Reading binder edits against an archaeal HEPN domain

The site on this archaeal HEPN domain-containing protein poses a mixed chemical problem. Hydrophobic and aromatic side chains lie among acids and arginines, so a binder must cover the oily patches while accommodating the charges around them.

Target sequence: MEQARVWVDEAKETLEAGAYRSGLMAVYMGYFHAARAVLFRDGLREKSHICIELYLEDYVRRGRLEEEWTLLFHRLRSARHIDQYSFGAPPTEDEVEYAIGHAEVFINRIERLLRETEDERK

Starting 64-residue minibinder: SRARQRMLYTKLRALEHLGRQAPRATPRGKEILIGIAEHLMEAASDNPDIVRRARETRAYVRAN

Computed backbone of the complex, before any changes:
């Protein structure tokens, strides 16, 4: 979780410098590391973004995580992929600000999820 | 539809990849992997290949 916050802090600094593409990439890494911490707690070492999404979707089905977060994670992964093609307009400041603003909320939500499920076995 | 079947196969391959880590997983991790497998069996109930492979992964997770 600490690494995820480092990435979000990098995204904020990058956005303040006007480098919106780099800011989007940094904020996505914040989301990725926060989501991956859920798997690490469960003994799973995974770098595949689709595996991490699949894993979180089960938490959503169990009513432990809001579906909006898995949808946002998927959208950010897709947006990062489009940007890598070097086709189309770069992300706007508003888009990067939106993602950064929700990144901290997501990180805090994952920390709460980890606390809520710490001793559960079902 | 073809797009739905491709999505289900993508999820199946991800499940199988995660399932190979079952010996390292906590009891909660195993429960989550079993839940993913059971959901995939239900979601792909019209595809015997996906159902069979998801069931095999669940069996492996339960055994380890």
């Amino acid at each position: 979780m600490e690494q995820a916050r480092v990435w979000v802090d990098e995204a904020k600094e990058t956005l303040e410098a006007g480098a919106y593409r780099s800011g989007l990439m940094a904020v996505y890494m914040g989301y990725f590391h926060a989501a991956r911490a859920v798997l690490f707690r469960d003994g799973l070492r995974e770098k595949s973004h689709i595996c991490i999404e699949l894993y979180l979707e089960d938490y959503v089905r169990r009513g432990r995580l809001e579906e909006e977060w898995t949808l946002l994670f998927h959208r950010l992964r897709s947006a990062r992929h489009i940007d890598q093609y070097s086709f189309g307009a770069p992300p706007t400041e508003d888009e990067v600000e939106y993602a950064i603003g929700h990144a901290e909320v997501f990180i805090n939500r994952i920390e709460r999820l980890l606390r809520e499920t710490e001793d559960e076995r079902k | 539809s073809r797009a739905r079947q491709r999505m289900l196969y993508t999820k199946l391959r991800a499940l199988e990849h995660l399932g190979r880590q079952a010996p390292r997983a906590t009891p909660r991790g195993k429960e989550i992997l079993i839940g993913i497998a059971e959901h995939l069996m239900e979601a792909a109930s019209d595809n015997p290949d996906i159902v069979r492979r998801a069931r095999e992964t669940r069996a492996y997770v339960r055994a380890n």

Nothing here is measured in a lab; every structure and outcome is a computed prediction. The binder lays helix 1, a loop and helix 2 against the target's helices and its G43–E46 loop. Each round edits the binder and compares the variant with the reference, the best design so far.

1. Problem: Hypothetically, would T10→I with G29→Y make binding worse or better? Solution: Far worse, by prediction. In the reference, binder T10 rests against target I50, and G29 only grazes target D42 and Y55. The variant has no reliable pose. Tyrosine may not fit where glycine sits, but the edits cannot be judged separately.

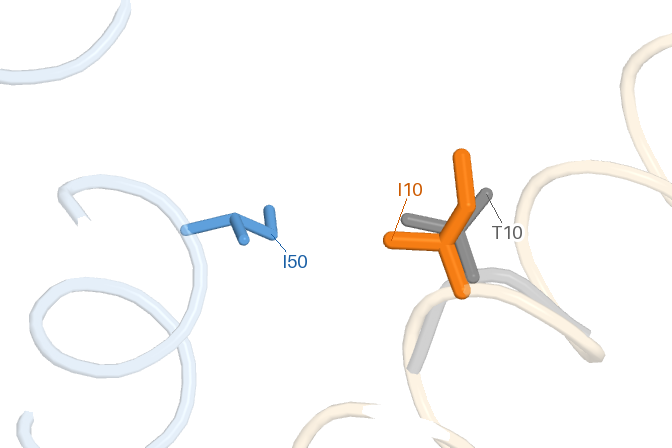
T10→I near target I50, overlaid on the earlier pose, with the old side chain gray, the new one orange and the target's residues blue. Dashes in these pictures mark polar contacts in a single prediction; the text goes by what most predictions agree on, which may be fewer bonds.

2. Problem: True or false: the T10→V, A14→F variant and the reference are predicted to bind about equally. Solution: False; the variant is predicted to bind worse. Binder residue 10 loses target I50, while F14 spreads beyond target C51 to S48 and I50. Binder K11 loses its salt bridge to target E57, and Q21 its hydrogen bond to target E46. The ring may be propping helix 1 away.

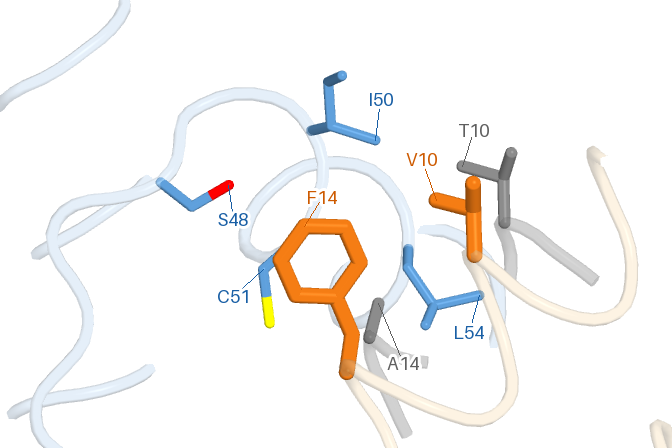
A14→F and T10→V beside target S48, I50, C51 and L54.

3. Problem: Would L15→D, R28→D, I32→K and I36→E be expected to raise or lower binding? Solution: Lower it greatly, most likely. No dependable pose emerges. In the reference, binder L15 skims target L54 and R28 pairs with target D42, while I32 and I36 cover the surface around target Y55. Charging those hydrophobic helix 2 positions plausibly makes them costly to bury.

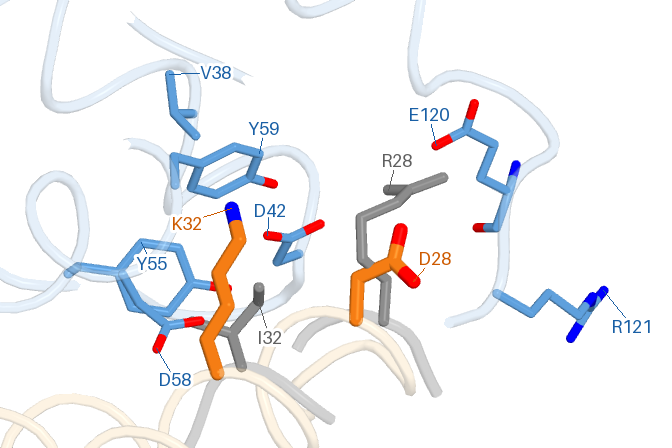
R28→D and I32→K overlaid on the earlier pose, near target D42, Y55, D58 and Y59.

4. Problem: Is E31→Q with I36→T a predicted gain in affinity? Solution: No, predicted affinity falls. Binder residue 31 keeps its backbone hydrogen bond to target R62 but leaves K122. Where binder I36 meets target L54, Y55 and D58, the smaller, more polar threonine reaches only L54. Binder L18 picks up target Y55, apparently without making up the difference.

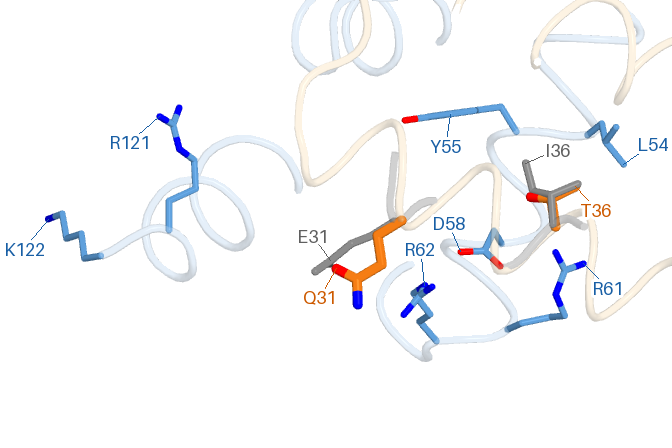
I36→T and E31→Q with target L54, Y55, D58, R62 and K122.

5. Problem: Does G29→T with E31→K weaken or strengthen the modelled association? Solution: It weakens it sharply in the model, leaving no trustworthy pose. Threonine adds a branched side chain at binder position 29, near target D42 and Y55. Lysine replaces an acid beside target R62 and K122. Crowding or charge repulsion could be responsible.

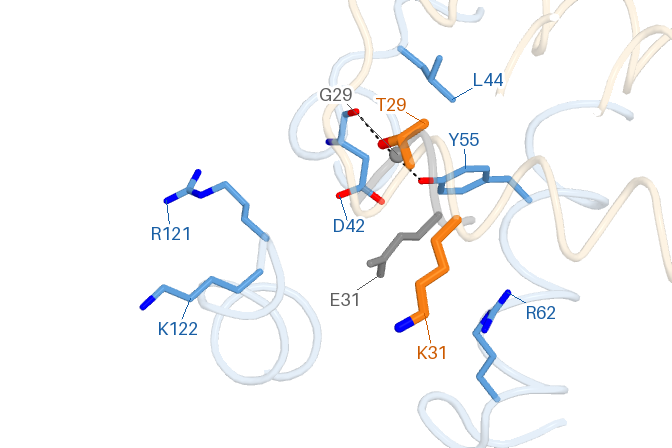
G29→T and E31→K near target D42, Y55, R62 and K122.

6. Problem: What is the net predicted effect of R24→E, P27→L, G29→N and G35→S? Solution: A large predicted loss. Binder residue 24 no longer sets a like charge beside target R45, and L27 finds no lasting partner. N29 reaches target L44, and S35 hydrogen-bonds to target D58. However, binder L18 loses target E46, Q21 loses the target R45 backbone, and I32 loses target R62. The new contacts seem to come with a disturbed fit.

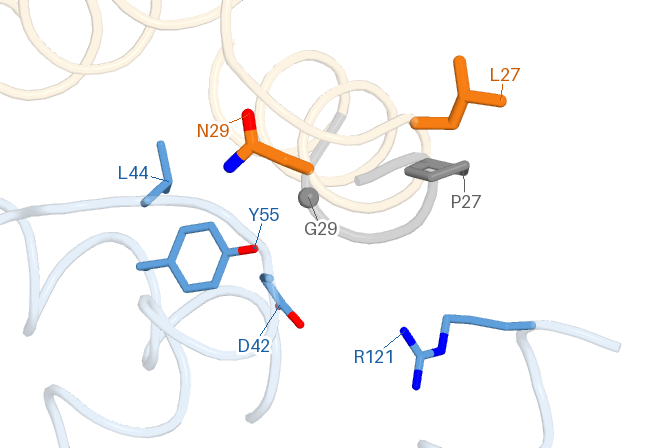
G29→N and P27→L near target D42, L44, Y55 and R121.

7. Problem: Hypothetically, would Q21→K with I36→D make binding worse or better? Solution: Much worse, as modelled. Binder K21 turns a hydrogen bond with target E46 into a salt bridge but gives up target L44. Binder D36 pairs with target R61, yet loses Y55 and sits near the like-charged D58. The salt bridges apparently cannot repay the lost packing and added repulsion.

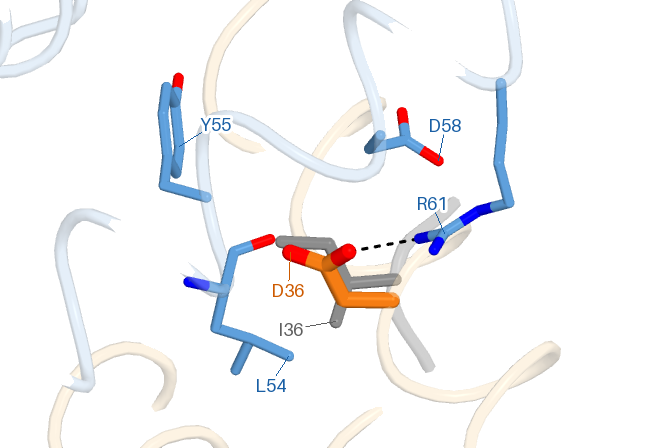
I36→D among target L54, Y55, D58 and R61.

8. Problem: True or false: the A14→Y, L33→N variant should bind about as well as the reference. Solution: False; its predicted binding is far worse, and its placement is uncertain. In the reference, binder A14 sits against target C51 and L33 against target Y55. A bulky ring may crowd the first spot, while a polar amide probably covers the second poorly.

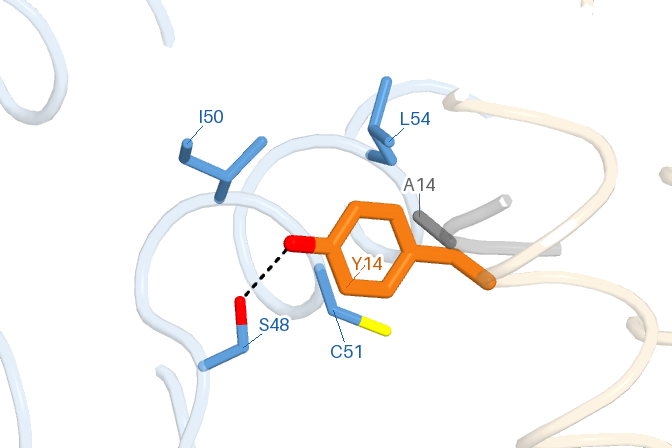
A14→Y beside target S48, I50, C51 and L54.

9. Problem: Would A14→L, H17→N, R28→Q and H39→N be expected to raise or lower binding? Solution: Lower it, most likely. Binder L14 adds target I50 and L54 to its C51 contact, and N39 stays against target R61. But N17 loses target E46 and C51, and Q28 touches target D42 without a salt bridge. As in round 2, the binder's K11 salt bridge and Q21 bond to target E46 vanish, suggesting that bulk at position 14 displaces helix 1.

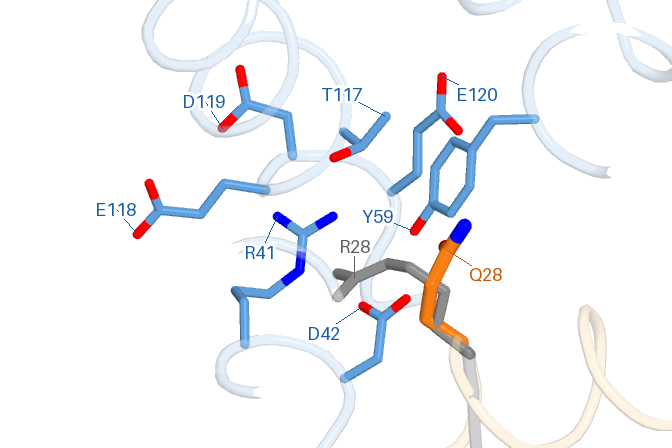
R28→Q near target R41, D42 and T117.

10. Problem: Is H17→E with G35→S a predicted gain in affinity? Solution: Yes, predicted affinity improves, and both edits enter the reference. Binder S35 hydrogen-bonds to target D58, which glycine hardly reaches. E17 lies against target E46 and C51, although it trades histidine's hydrogen bond for a like-charge approach. Binder A14 gains target I50, while E31 and I32 lose their hold on target R62. The serine bond is the easier benefit to rationalize, but round 6 shows it guarantees nothing.

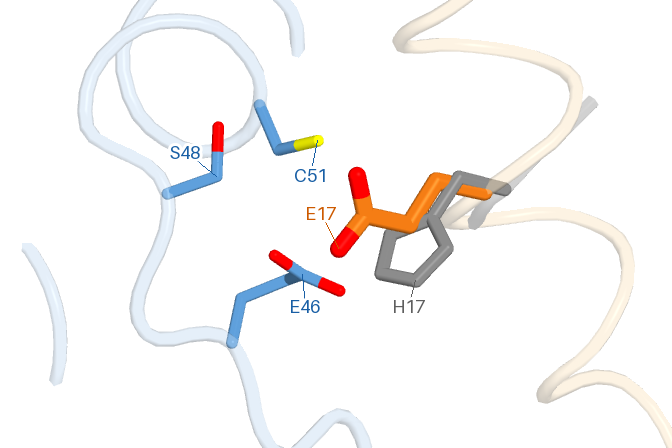
H17→E beside target E46, S48 and C51.

11. Problem: Do A14→D, E17→D, R28→K and H39→Q weaken or strengthen the modelled association? Solution: They weaken it severely in the model, and no convincing pose remains. Three edits are fairly conservative, at binder positions facing target E46, D42 and R61, respectively. A14→D puts a charge against the nonpolar target I50 and C51, making it a reasonable but unproven suspect.

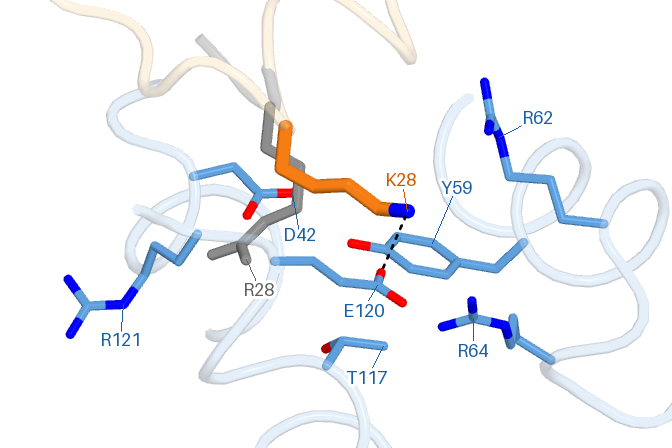
R28→K near target D42, T117 and R121.

12. Problem: What is the net predicted effect of L18→M with A25→M? Solution: A predicted gain, and both edits are carried forward. Binder M18 keeps leucine's contacts with target E46 and C51 and extends to L44 and L54. In the binder's loop, M25 settles against target L44, which alanine only brushes. Flexible hydrophobic chains seem to fill this patch well, even though binder K11 loses its salt bridge, E17 leaves target C51 and L33 leaves target L44.

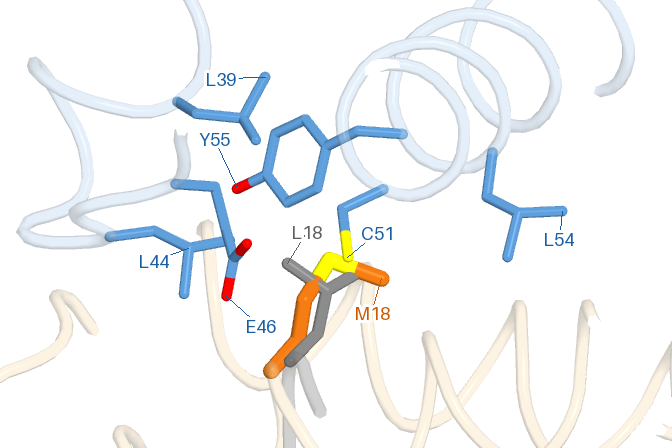
L18→M among target L44, E46, C51, L54 and Y55.

13. Problem: Hypothetically, would K11→L, E17→L, R24→L and G29→A make binding worse or better? Solution: Far worse, by prediction, with no settled pose. The leucines replace charged binder residues: K11 against target L54, E17 against target E46, and R24, which hydrogen-bonds to the target G43 backbone. Every replacement of binder G29 so far accompanies a large loss, hinting at little room there, though none is tested alone.

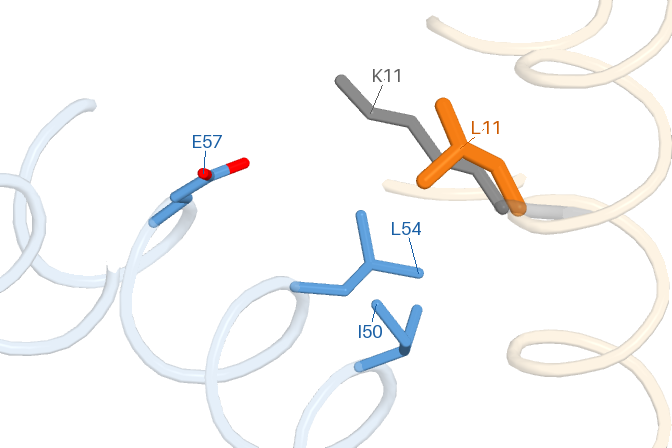
K11→L near target I50, L54 and E57.

14. Problem: True or false: the Q21→N, I32→V variant and the reference are predicted to bind about equally. Solution: True, about equally in the model, so the reference stands. Binder V32 retains isoleucine's contacts with target Y55, D58 and Y59. The shorter N21 keeps target L44 but drops the hydrogen bonds to target R45 and E46, and binder M18 also leaves E46. Those bonds may matter less than the hydrophobic cover.

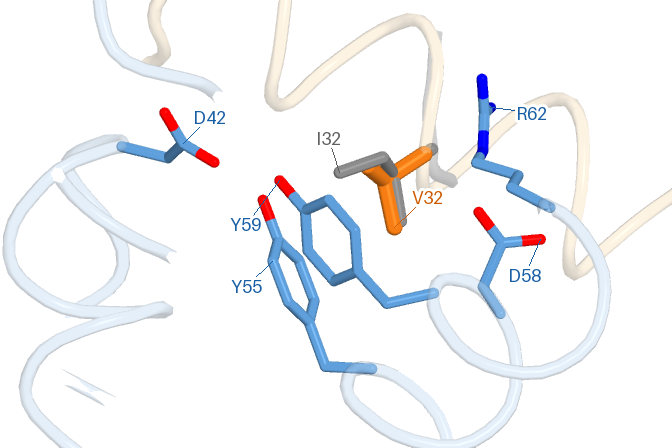
I32→V with target Y55, D58 and Y59.

15. Problem: Would E31→D with I32→Y be expected to raise or lower binding? Solution: Lower it steeply, most likely. Binder residue 31 remains on the fringe of target R62. Y32 keeps target Y55, D58 and Y59, adds R62 and hydrogen-bonds to R64, while binder M18 gains target Y55. The contacts do not explain the loss.

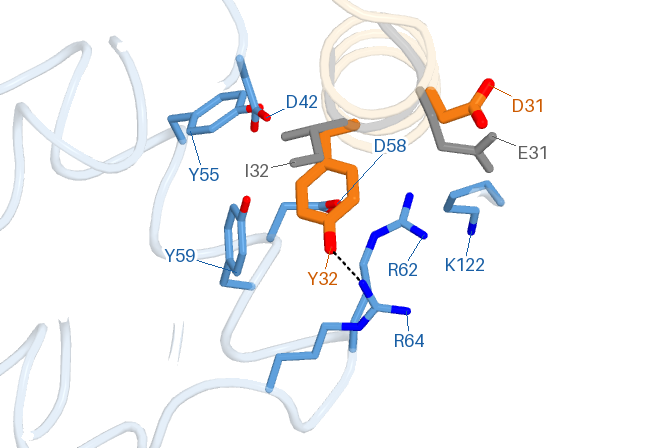
I32→Y and E31→D near target Y55, D58, Y59, R62 and R64.

16. Problem: Is L15→K with M25→L a predicted gain in affinity? Solution: No, predicted affinity drops heavily, and the pose is unresolved. Binder L15 has only a glancing contact with target L54, so a charge there might instead disturb the binder's own fold. Branched leucine might also fit target L44 less well than binder M25 does.

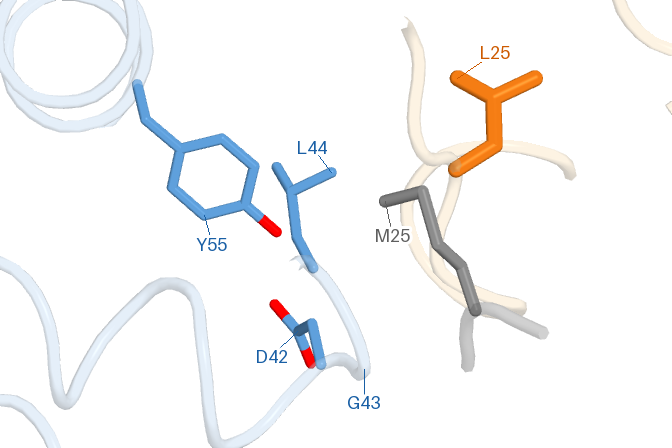
M25→L overlaid on the earlier pose, near target D42, G43, L44 and Y55.

17. Problem: Do A3→E, K11→R, R28→E and S35→N weaken or strengthen the modelled association? Solution: They strengthen it in the model, and all four are kept. Binder R11 stays against target L54 and restores the salt bridge to E57. E28 gives up the target D42 salt bridge but escapes repulsion from target R41 and rests against R121. N35 keeps the hydrogen bond to target D58 and lies against it too, as binder I36 lets it go. Binder position 3 has no stable contact either way. Better charge matching is plausible, but no edit earns the credit alone.

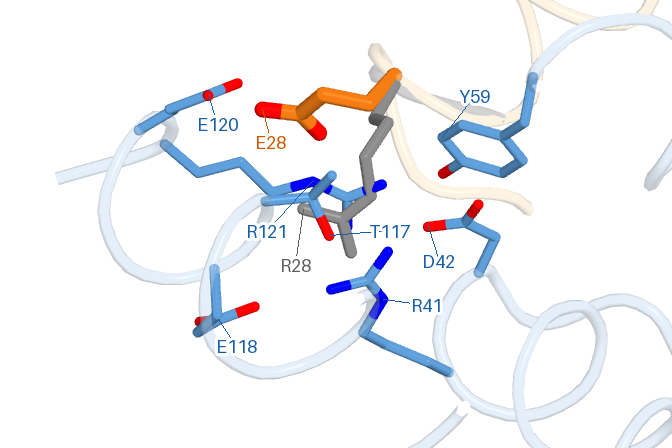
R28→E near target R41, D42 and R121.

The round 17 variant is the overall best, with a confidently modelled interface and far better predicted binding than the start. It carries A3→E, K11→R, H17→E, L18→M, A25→M, R28→E and G35→N.

Final sequence: SRERQRMLYTRLRALEEMGRQAPRMTPEGKEILINIAEHLMEAASDNPDIVRRARETRAYVRAN

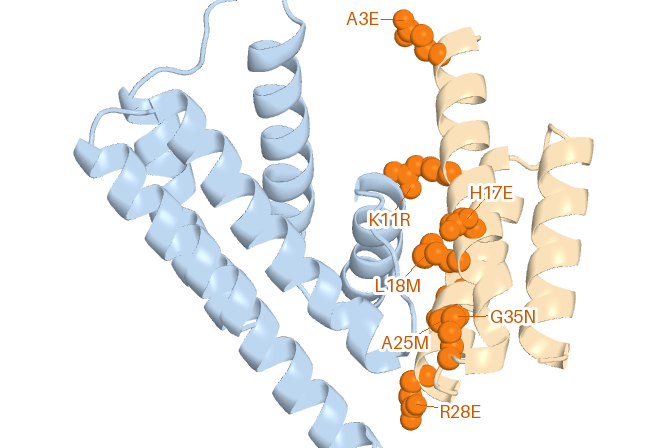
The final complex, with the target pale blue, the binder pale orange and side chains that differ from the start as orange spheres.

The predictions favor a hydrophobic center of moderate bulk. Binder methionines at 18 and 25 cover target L44, with M18 also reaching C51 and L54. Binder I32, L33 and I36 gather around target Y55, and valine appears tolerable at 32.

Around that center, the predictions favor selective polar partners from the binder: arginine at 11 for target E57, serine or asparagine at 35 for target D58, T26 for target D42, and H39 for target R61. Binder Q21 and R24 bond to the target's loop, although the Q21 bonds seem dispensable. Glutamates at 17 and 28 belong to the best design, without separate evidence of benefit.

Because edits always come in groups, the cautions are inferences. The predictions favor keeping alanine at binder position 14, glycine at 29 and leucine at 15. They argue against charged or polar replacements at 32, 33 and 36, and against trading hydrophobic cover for extra salt bridges.